The site on this lactoylglutathione lyase from Methylacidiphilum posed a mixed chemical problem. Aromatic rings and a methionine, which shed water readily, lay beside charged and amide side chains, which are costly to bury without a partner. A binder had to cover the first kind while accommodating the second.

Target sequence: MVHRFLHVRYRVSNLEKALFYFVNFLGLKEVGRITSPRGSKLVFLQAPENGTLLELCEYPDSGKVVVPPDLTHLAFSVNDLEEARIKCSKMGWPFTDEIQKAENGQYFTFIDAPDGYEIELIQEEKKKE

Starting design, a 93-residue minibinder: GKEVIKEVRKEAKKKFRELLKEIKKKYKESGKDPEKKEELLEELDRQAFVIGRGFFKELEKNYPPELANKYISKATDIFLELWEEIKEEFKAL

Here is the predicted structure of the unmutated complex.
């Protein structure tokens, strides 16, 4: 029936603030931008190595977005979680959890995003050199 | 209103120009080492983000949520413009 997971939408309270986080902090790339027929502003982001798109969407008429804890999250890979911990701390956006090891052997943690969204960071097992 | 955004622009320009001055100083002290230049570009990006985040916090602290959001939207365009400006100026050295 379905084939590819094309995108996920995050509605946000402030598109510019969310872009500052996802682009200028996390390093996603903007790959498209549209205004819907109803006037909503949509921006499509992609992680540097390609993949499913994150669609940020602002509905000015619907007001503030508040995501309760543990409702949803996105996951991104990082090369080294300890290096990421130091960088995130220096940028004033520290991890919310200690680095933990999953049953599959991968290391992971969480970091806050605007509006109460949550981001999981996973250190995948690297192929050496 | 407009006076808030004028003040944000003035203070942001000051902070971004001070950042560039500090980064240029470190580069000169390194003897203009190309590897140090790449490290300093990363440092510039980190500190530029911190500057913008600091303004978001101040605006959220000083204004009701809807008004703070309006100011944040306008201020972010200012930050991105200033950030790109100082980054390109440093790259050209």
């Amino acid at each position: 029936m379905v084939h590819r997971f094309l995108h996920v939408r995050y509605r946000v309270s402030n598109l510019e603030k969310a872009l500052f986080y996802f682009v200028n902090f996390l390093g996603l790339k903007e790959v498209g931008r549209i205004t819907s027929p109803r006037g909503s502003k949509l921006v499509f982001l992609q992680a540097p190595e390609n993949g499913t798109l994150l669609e940020l969407c602002e509905y000015p008429d619907s007001g503030k977005v508040v995501v309760p804890p543990d409702l949803t999250h996105l996951a991104f890979s990082v090369n080294d979680l300890e290096e990421a911990r130091i960088k995130c701390s220096k940028m004033g956006w520290p991890f919310t959890d200690e680095i933990q090891k999953a049953e599959n052997g991968q290391y992971f943690t969480f970091i806050d995003a605007p509006d109460g969204y949550e981001i999981e960071l996973i250190q995948e097992e690297k192929k050496k050199e | 209103g407009k006076e808030v955004i004028k003040e944000v622009r003035k203070e942001a320009k000051k902070k971004f120009r001070e950042l560039l001055k500090e980064i240029k100083k470190k580069y000169k002290e390194s003897g203009k080492d190309p590897e140090k230049k790449e490290e300093l570009l990363e440092e510039l990006d980190r500190q530029a983000f911190v500057i913008g985040r600091g303004f978001f916090k101040e605006l959220e602290k000083n204004y009701p949520p809807e008004l703070a959001n309006k100011y944040i939207s306008k201020a972010t365009d200012i930050f991105l413009e200033l950030w790109e400006e100082i980054k390109e100026e440093f790259k050209a050295l």

The target's F20, F25, M91 and W93 formed the nonpolar patch, with N14, E16, K17 and N24 as polar neighbors. The binder approached with two helices. Helix 2 laid F49, V50 and R53 over the patch and reached K17 with F56 and E60, while helix 3 ran from N69, at the target's N14, to W83, at its F20 and N24.

All structures and binding outcomes here were computed, and none was confirmed by experiment. Each candidate was made from, and compared with, the best design so far, called the baseline.

## Candidate 1: position 72

I72→W, in helix 3, was computed to be strongly unfavorable. Isoleucine had rested against the target's K17, whereas the tryptophan candidate could not be placed on the target with confidence. The indole ring may have been too bulky for the space beside the lysine.

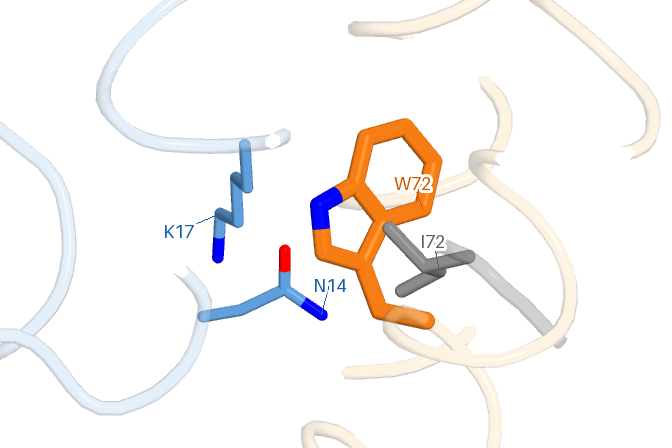
I72→W near the target's N14 and K17, with the old side chain in gray, the new one in orange and target residues in blue. Only one of the repeated predictions is pictured each time, with dashes for its possible hydrogen bonds; the text goes by what most predictions agree on, which may be fewer bonds.

## Candidate 2: position 69

N69→D left predicted binding essentially unchanged, and the starting design remained the baseline. Both residues hydrogen-bonded to the target's N14 through the backbone, a contact that apparently tolerated the exchange of an amide for a carboxylate.

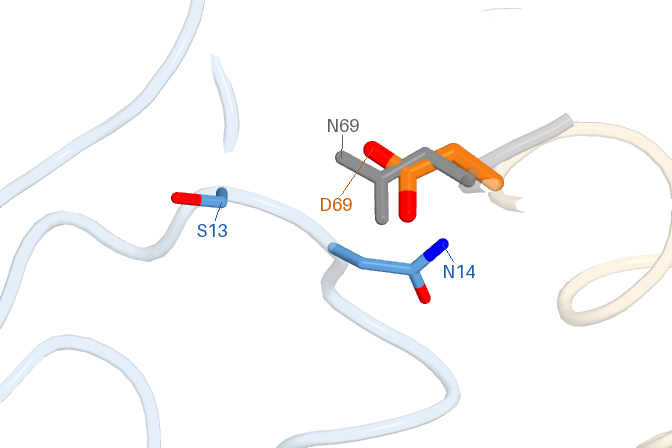
N69→D beside the target's S13 and N14.

## Candidate 3: position 72

I72→V was computed to be about neutral and was not kept. Valine still packed against the target's K17, suggesting that isoleucine's extra carbon was dispensable. The binder's N69 also gained packing and another hydrogen bond with the target's N14, without net benefit.

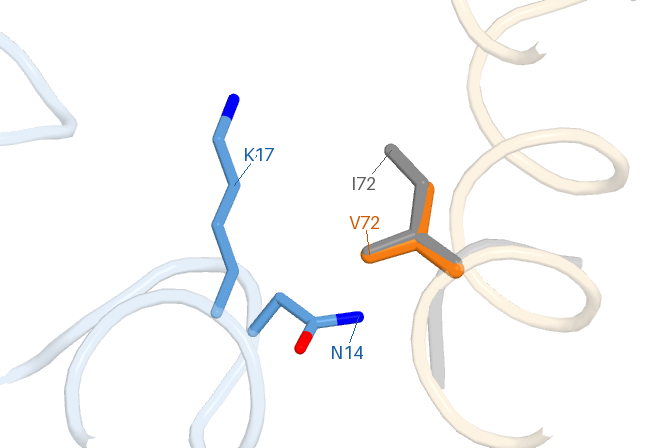
I72→V with the target's N14 and K17.

## Candidate 4: position 45

With D45→L, in helix 2, the binder was predicted to bind far more weakly. The aspartate had only grazed the target's M91, yet replacing it left no reliable bound arrangement. So marginal a contact did not explain the loss.

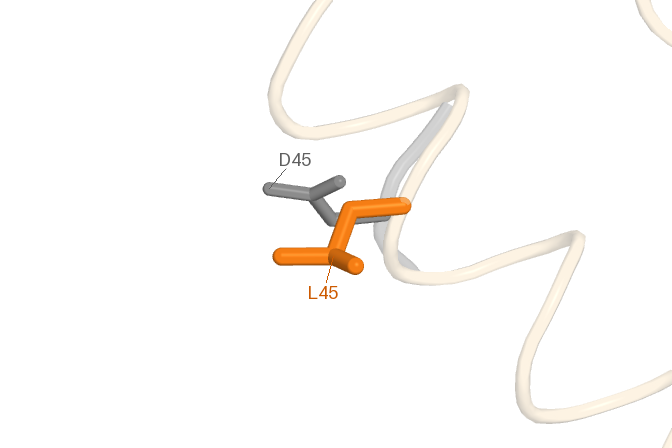
D45→L laid onto the baseline's pose, with no target residue close enough to draw.

## Candidate 5: position 76

T76→V was computed to be favorable and became the baseline. Both side chains packed against the target's E16 from helix 3. Valine has nearly the shape of threonine, with a methyl in place of the hydroxyl, so it plausibly suited the glutamate's carbon stem better and avoided burying a polar group.

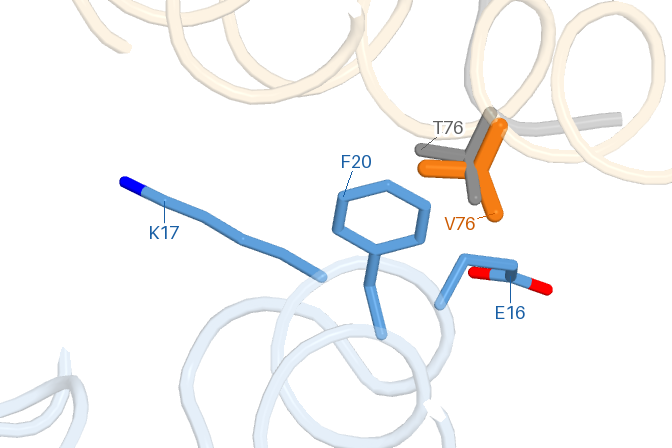
T76→V among the target's E16, K17 and F20.

## Candidate 6: position 49

The F49→V candidate was predicted to bind more weakly. From helix 2, phenylalanine had spanned the target's F20, N24, F25, M91 and W93, while valine reached only M91 and W93. The binder's L80 also lost contact with F20. Uncovering these aromatic rings probably cost more than was recovered by moving the binder's R46 away from the like-charged target residue K90.

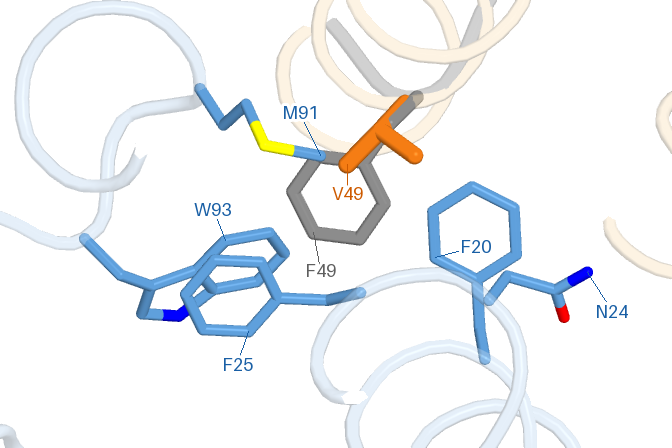
F49→V facing the target's F20, N24, F25, M91 and W93.

## Candidate 7: position 50

V50→A proved unfavorable in the computation and was set aside. Valine had packed on the target's M91, which alanine scarcely reached. With the helix seated as it was in this baseline, a single methyl seemed too short to maintain the contact.

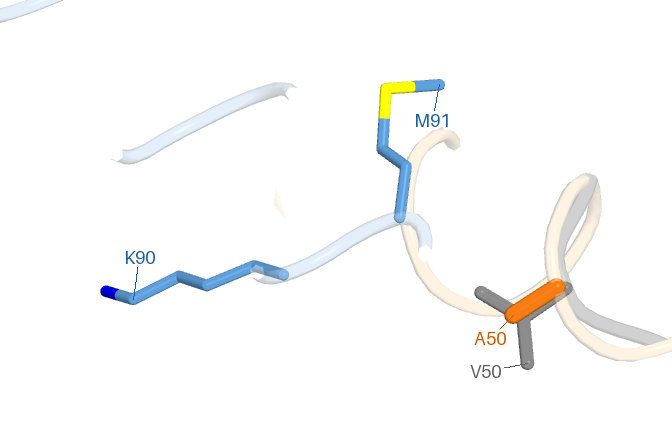
V50→A next to the target's K90 and M91.

## Candidate 8: positions 49 and 53

Together, F49→V and R53→F were predicted to tighten binding, and both were carried forward. Arginine had packed on the target's G92 and W93 and hydrogen-bonded to the G92 backbone. F53 gave up that bond and packed on F20, F25 and W93, while V49 touched N24, F25 and M91. As in candidate 6, the binder's L80 left F20 and its R46 moved away from the target's K90.

Because F49→V alone had been unfavorable on the same baseline, the recovery could be assigned to R53→F. Its ring apparently took over the aromatic surface vacated by F49. Whether the two phenylalanines could have coexisted was not tested.

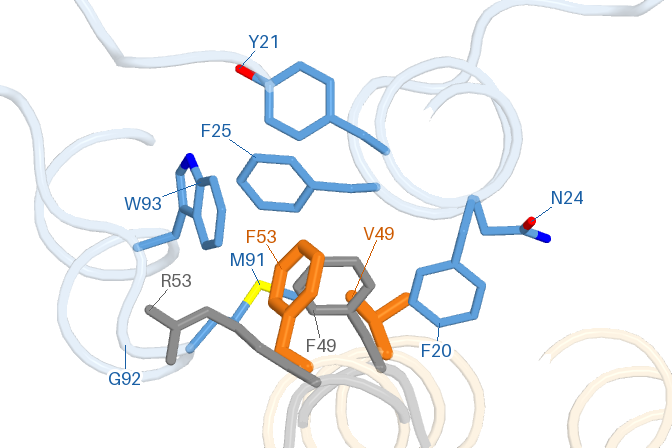
F49→V and R53→F over the target's F20, F25, M91, G92 and W93.

## Candidate 9: position 72

Predicted binding became much weaker with I72→S. Serine still touched the target's K17, but offered little hydrocarbon to the lysine's long aliphatic stem. Taken with the valine and tryptophan results, this suggested that the position needed a nonpolar side chain of moderate size.

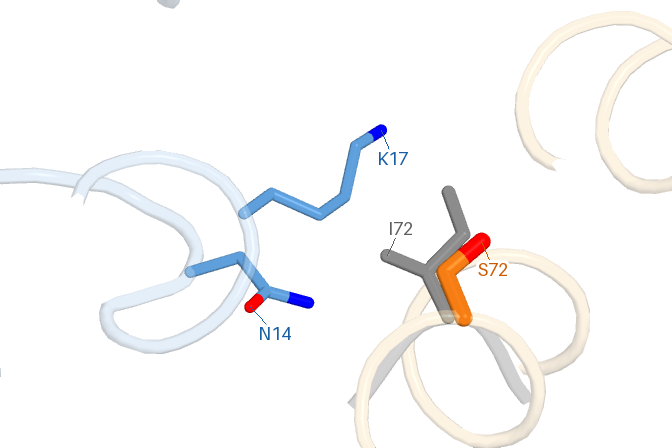
I72→S alongside the target's N14 and K17.

## Candidate 10: position 69

N69→S was computed to be favorable and joined the baseline. Serine retained the backbone hydrogen bond to the target's N14 and added one through its hydroxyl. Asparagine had gained a similar bond in candidate 3 without a net improvement, so serine's compact fit against this loop may have mattered as well.

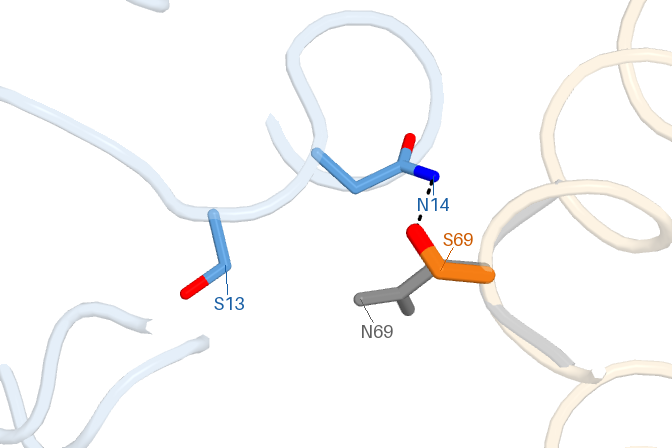
N69→S at the target's S13 and N14.

## Candidate 11: positions 49 and 56

The candidate carrying V49→H and F56→I was predicted to bind much more weakly. Histidine packed on the target's F20, F25 and M91 and hydrogen-bonded to W93, but put a polar ring into a nonpolar patch. Isoleucine kept F56's contact with the target's K17 and lost the one with F20.

Elsewhere, the binder's F53 shifted from F25 toward K17 and Y21, its I72 lost K17, and its R46 again approached the target's positively charged K90. Neither substitution was tried alone, so the loss could not be apportioned.

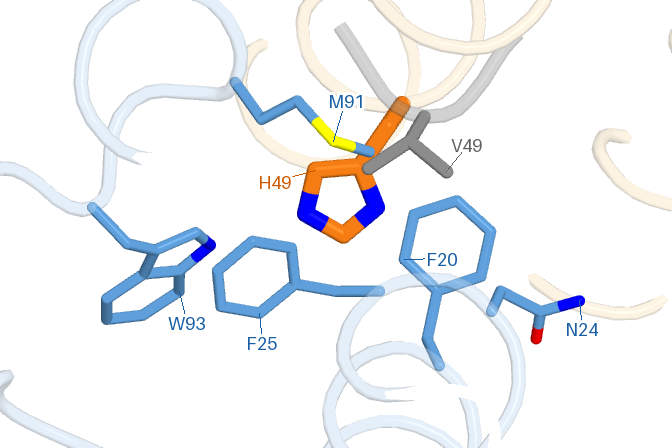
V49→H amid the target's F20, N24, F25, M91 and W93.

## Candidate 12: position 65

P65→D, in helix 3, made no appreciable difference to predicted binding and was not adopted. Proline had made no consistent target contact, and aspartate formed a salt bridge with the target's K64. At the edge of the interface, that pairing may have offered little advantage over contact with water.

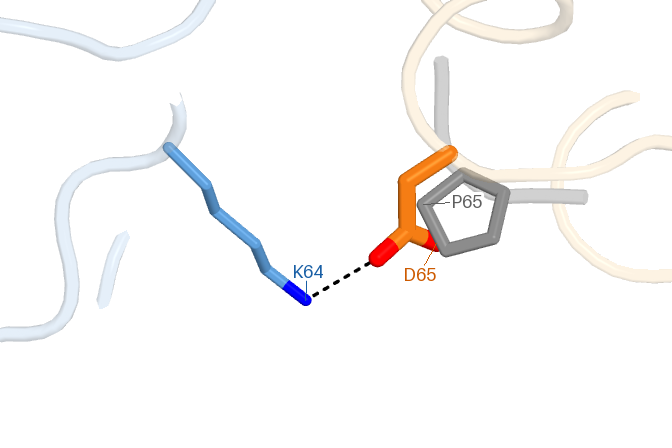
P65→D with the target's K64.

## Candidate 13: position 50

V50→A, repeated on the current baseline, was computed to be favorable and was retained. Unlike in candidate 7, alanine now packed against the target's M91, as valine had. The binder had since acquired V49, F53 and S69, and the changes in helix 2 may have let it settle close enough for a methyl to suffice. The substitution's predicted value depended on its surroundings.

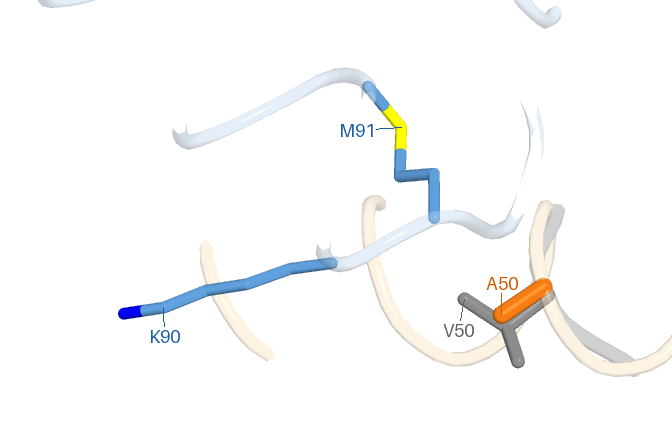
V50→A beside the target's K90 and M91.

## Candidate 14: position 49

The computation found V49→Q highly unfavorable. Valine had packed on the target's F25 and M91, and with glutamine no dependable pose emerged. Burying an amide against these nonpolar groups was the likely difficulty, in keeping with the earlier histidine candidate.

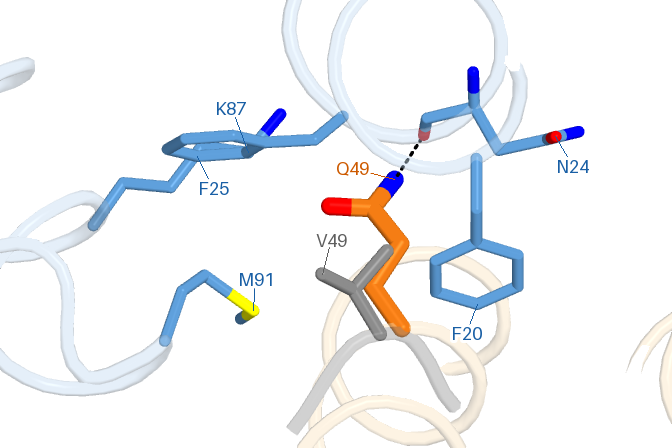
V49→Q near the target's F20, N24, F25, K87 and M91.

## Candidate 15: position 49

The V49→I candidate was predicted to bind about as tightly as the baseline, so valine stayed. Isoleucine preserved the contacts with the target's F25 and M91 and extended to F20. Since the binder's F53 and F56 already covered that ring, the extra reach may have been redundant.

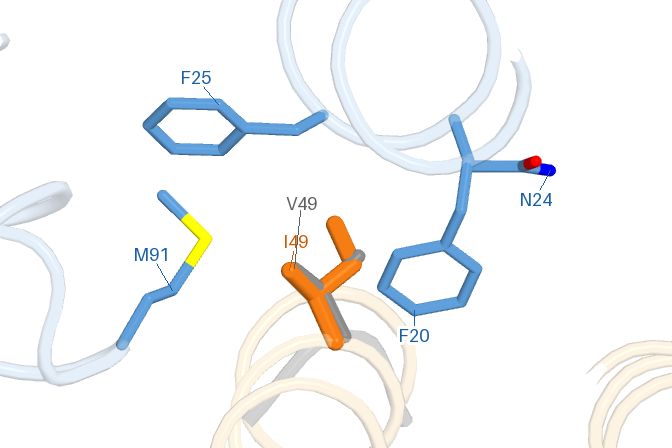
V49→I against the target's F20, N24, F25 and M91.

## Candidate 16: positions 56 and 76

Combining F56→H with V76→T was computed to be very unfavorable. Histidine still met the target's K17 and F20, threonine met E16 and additionally F20, and the binder's L80 regained F20. Contacts thus persisted, but both substitutions brought polar atoms against the target's phenylalanine, which may explain the loss. V76→T reversed an earlier predicted gain, and the share due to F56→H remained unknown.

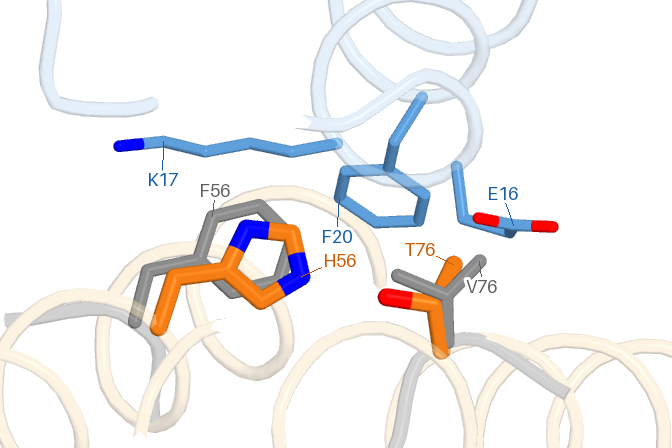
F56→H and V76→T around the target's E16, K17 and F20.

## Candidate 17: position 60

E60→I, in helix 2, weakened predicted binding sharply. Glutamate had formed a salt bridge with the target's K17, and without it the binder's placement became uncertain. Since the binder's F56 and I72 flanked that lysine with nonpolar groups, its charged tip probably needed the carboxylate as a partner.

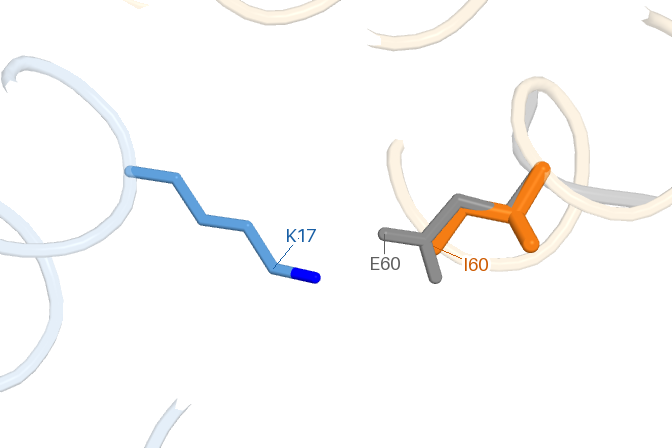
E60→I laid onto the baseline's pose, with the target's K17.

## Candidate 18: position 46

With R46→Y, in helix 2, the design was predicted to bind more tightly, and it became the baseline. Arginine had packed on the target's K87 and M91, and tyrosine added K90. A neutral ring could plausibly lie along both lysines without repelling them. The binder's V49 also reached the target's F20, and A50 gained a backbone-to-backbone hydrogen bond with M91, although the binder's K57 lost a bond to the G92 backbone.

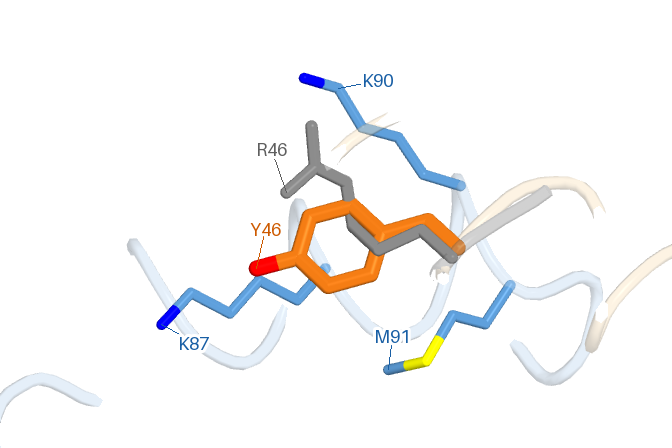
R46→Y with the target's K87, K90 and M91.

## The resulting design

The best design overall was candidate 18, carrying R46→Y, F49→V, V50→A, R53→F, N69→S and T76→V. It was predicted to bind far more tightly than the starting design, with a confidently modelled interface.

Final sequence: GKEVIKEVRKEAKKKFRELLKEIKKKYKESGKDPEKKEELLEELDYQAVAIGFGFFKELEKNYPPELASKYISKAVDIFLELWEEIKEEFKAL

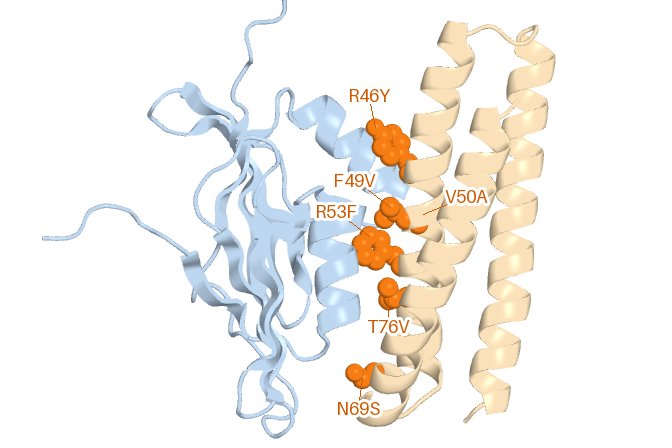
The whole final complex, with the target in pale blue, the binder in pale orange and the side chains that differ from the start as orange spheres.

## What the target asked of a binder

The predictions favored nonpolar cover over the target's F20, F25, M91 and W93. Phenylalanine at binder position 53 supplied much of it, accompanied by valine or isoleucine at 49 and by F56 bridging to K17. Alanine at 50 was favored against M91 only in that later setting, and tyrosine at 46 was preferred to arginine beside the target's K87 and K90.

At the polar end, they favored treating the target's long charged side chains as both hydrocarbon and charge. Binder I72, or a valine there, packed on K17 while E60 paired with its tip, and V76 lay against E16. Serine at 69 hydrogen-bonded to the target's N14. The binder's S73, bonded to N14 and E16, and its W83, packed on N24, completed the interface but were never varied.

The predictions argued against polar residues at 49, a very large or small polar residue at 72, and shrinking F49 without another ring to cover the patch. They also disfavored nonpolar replacements for E60 and D45, the latter for no evident reason. Both candidates that replaced F56 were computed to be much less favorable, though each carried a second substitution, so keeping that ring was the cautious reading.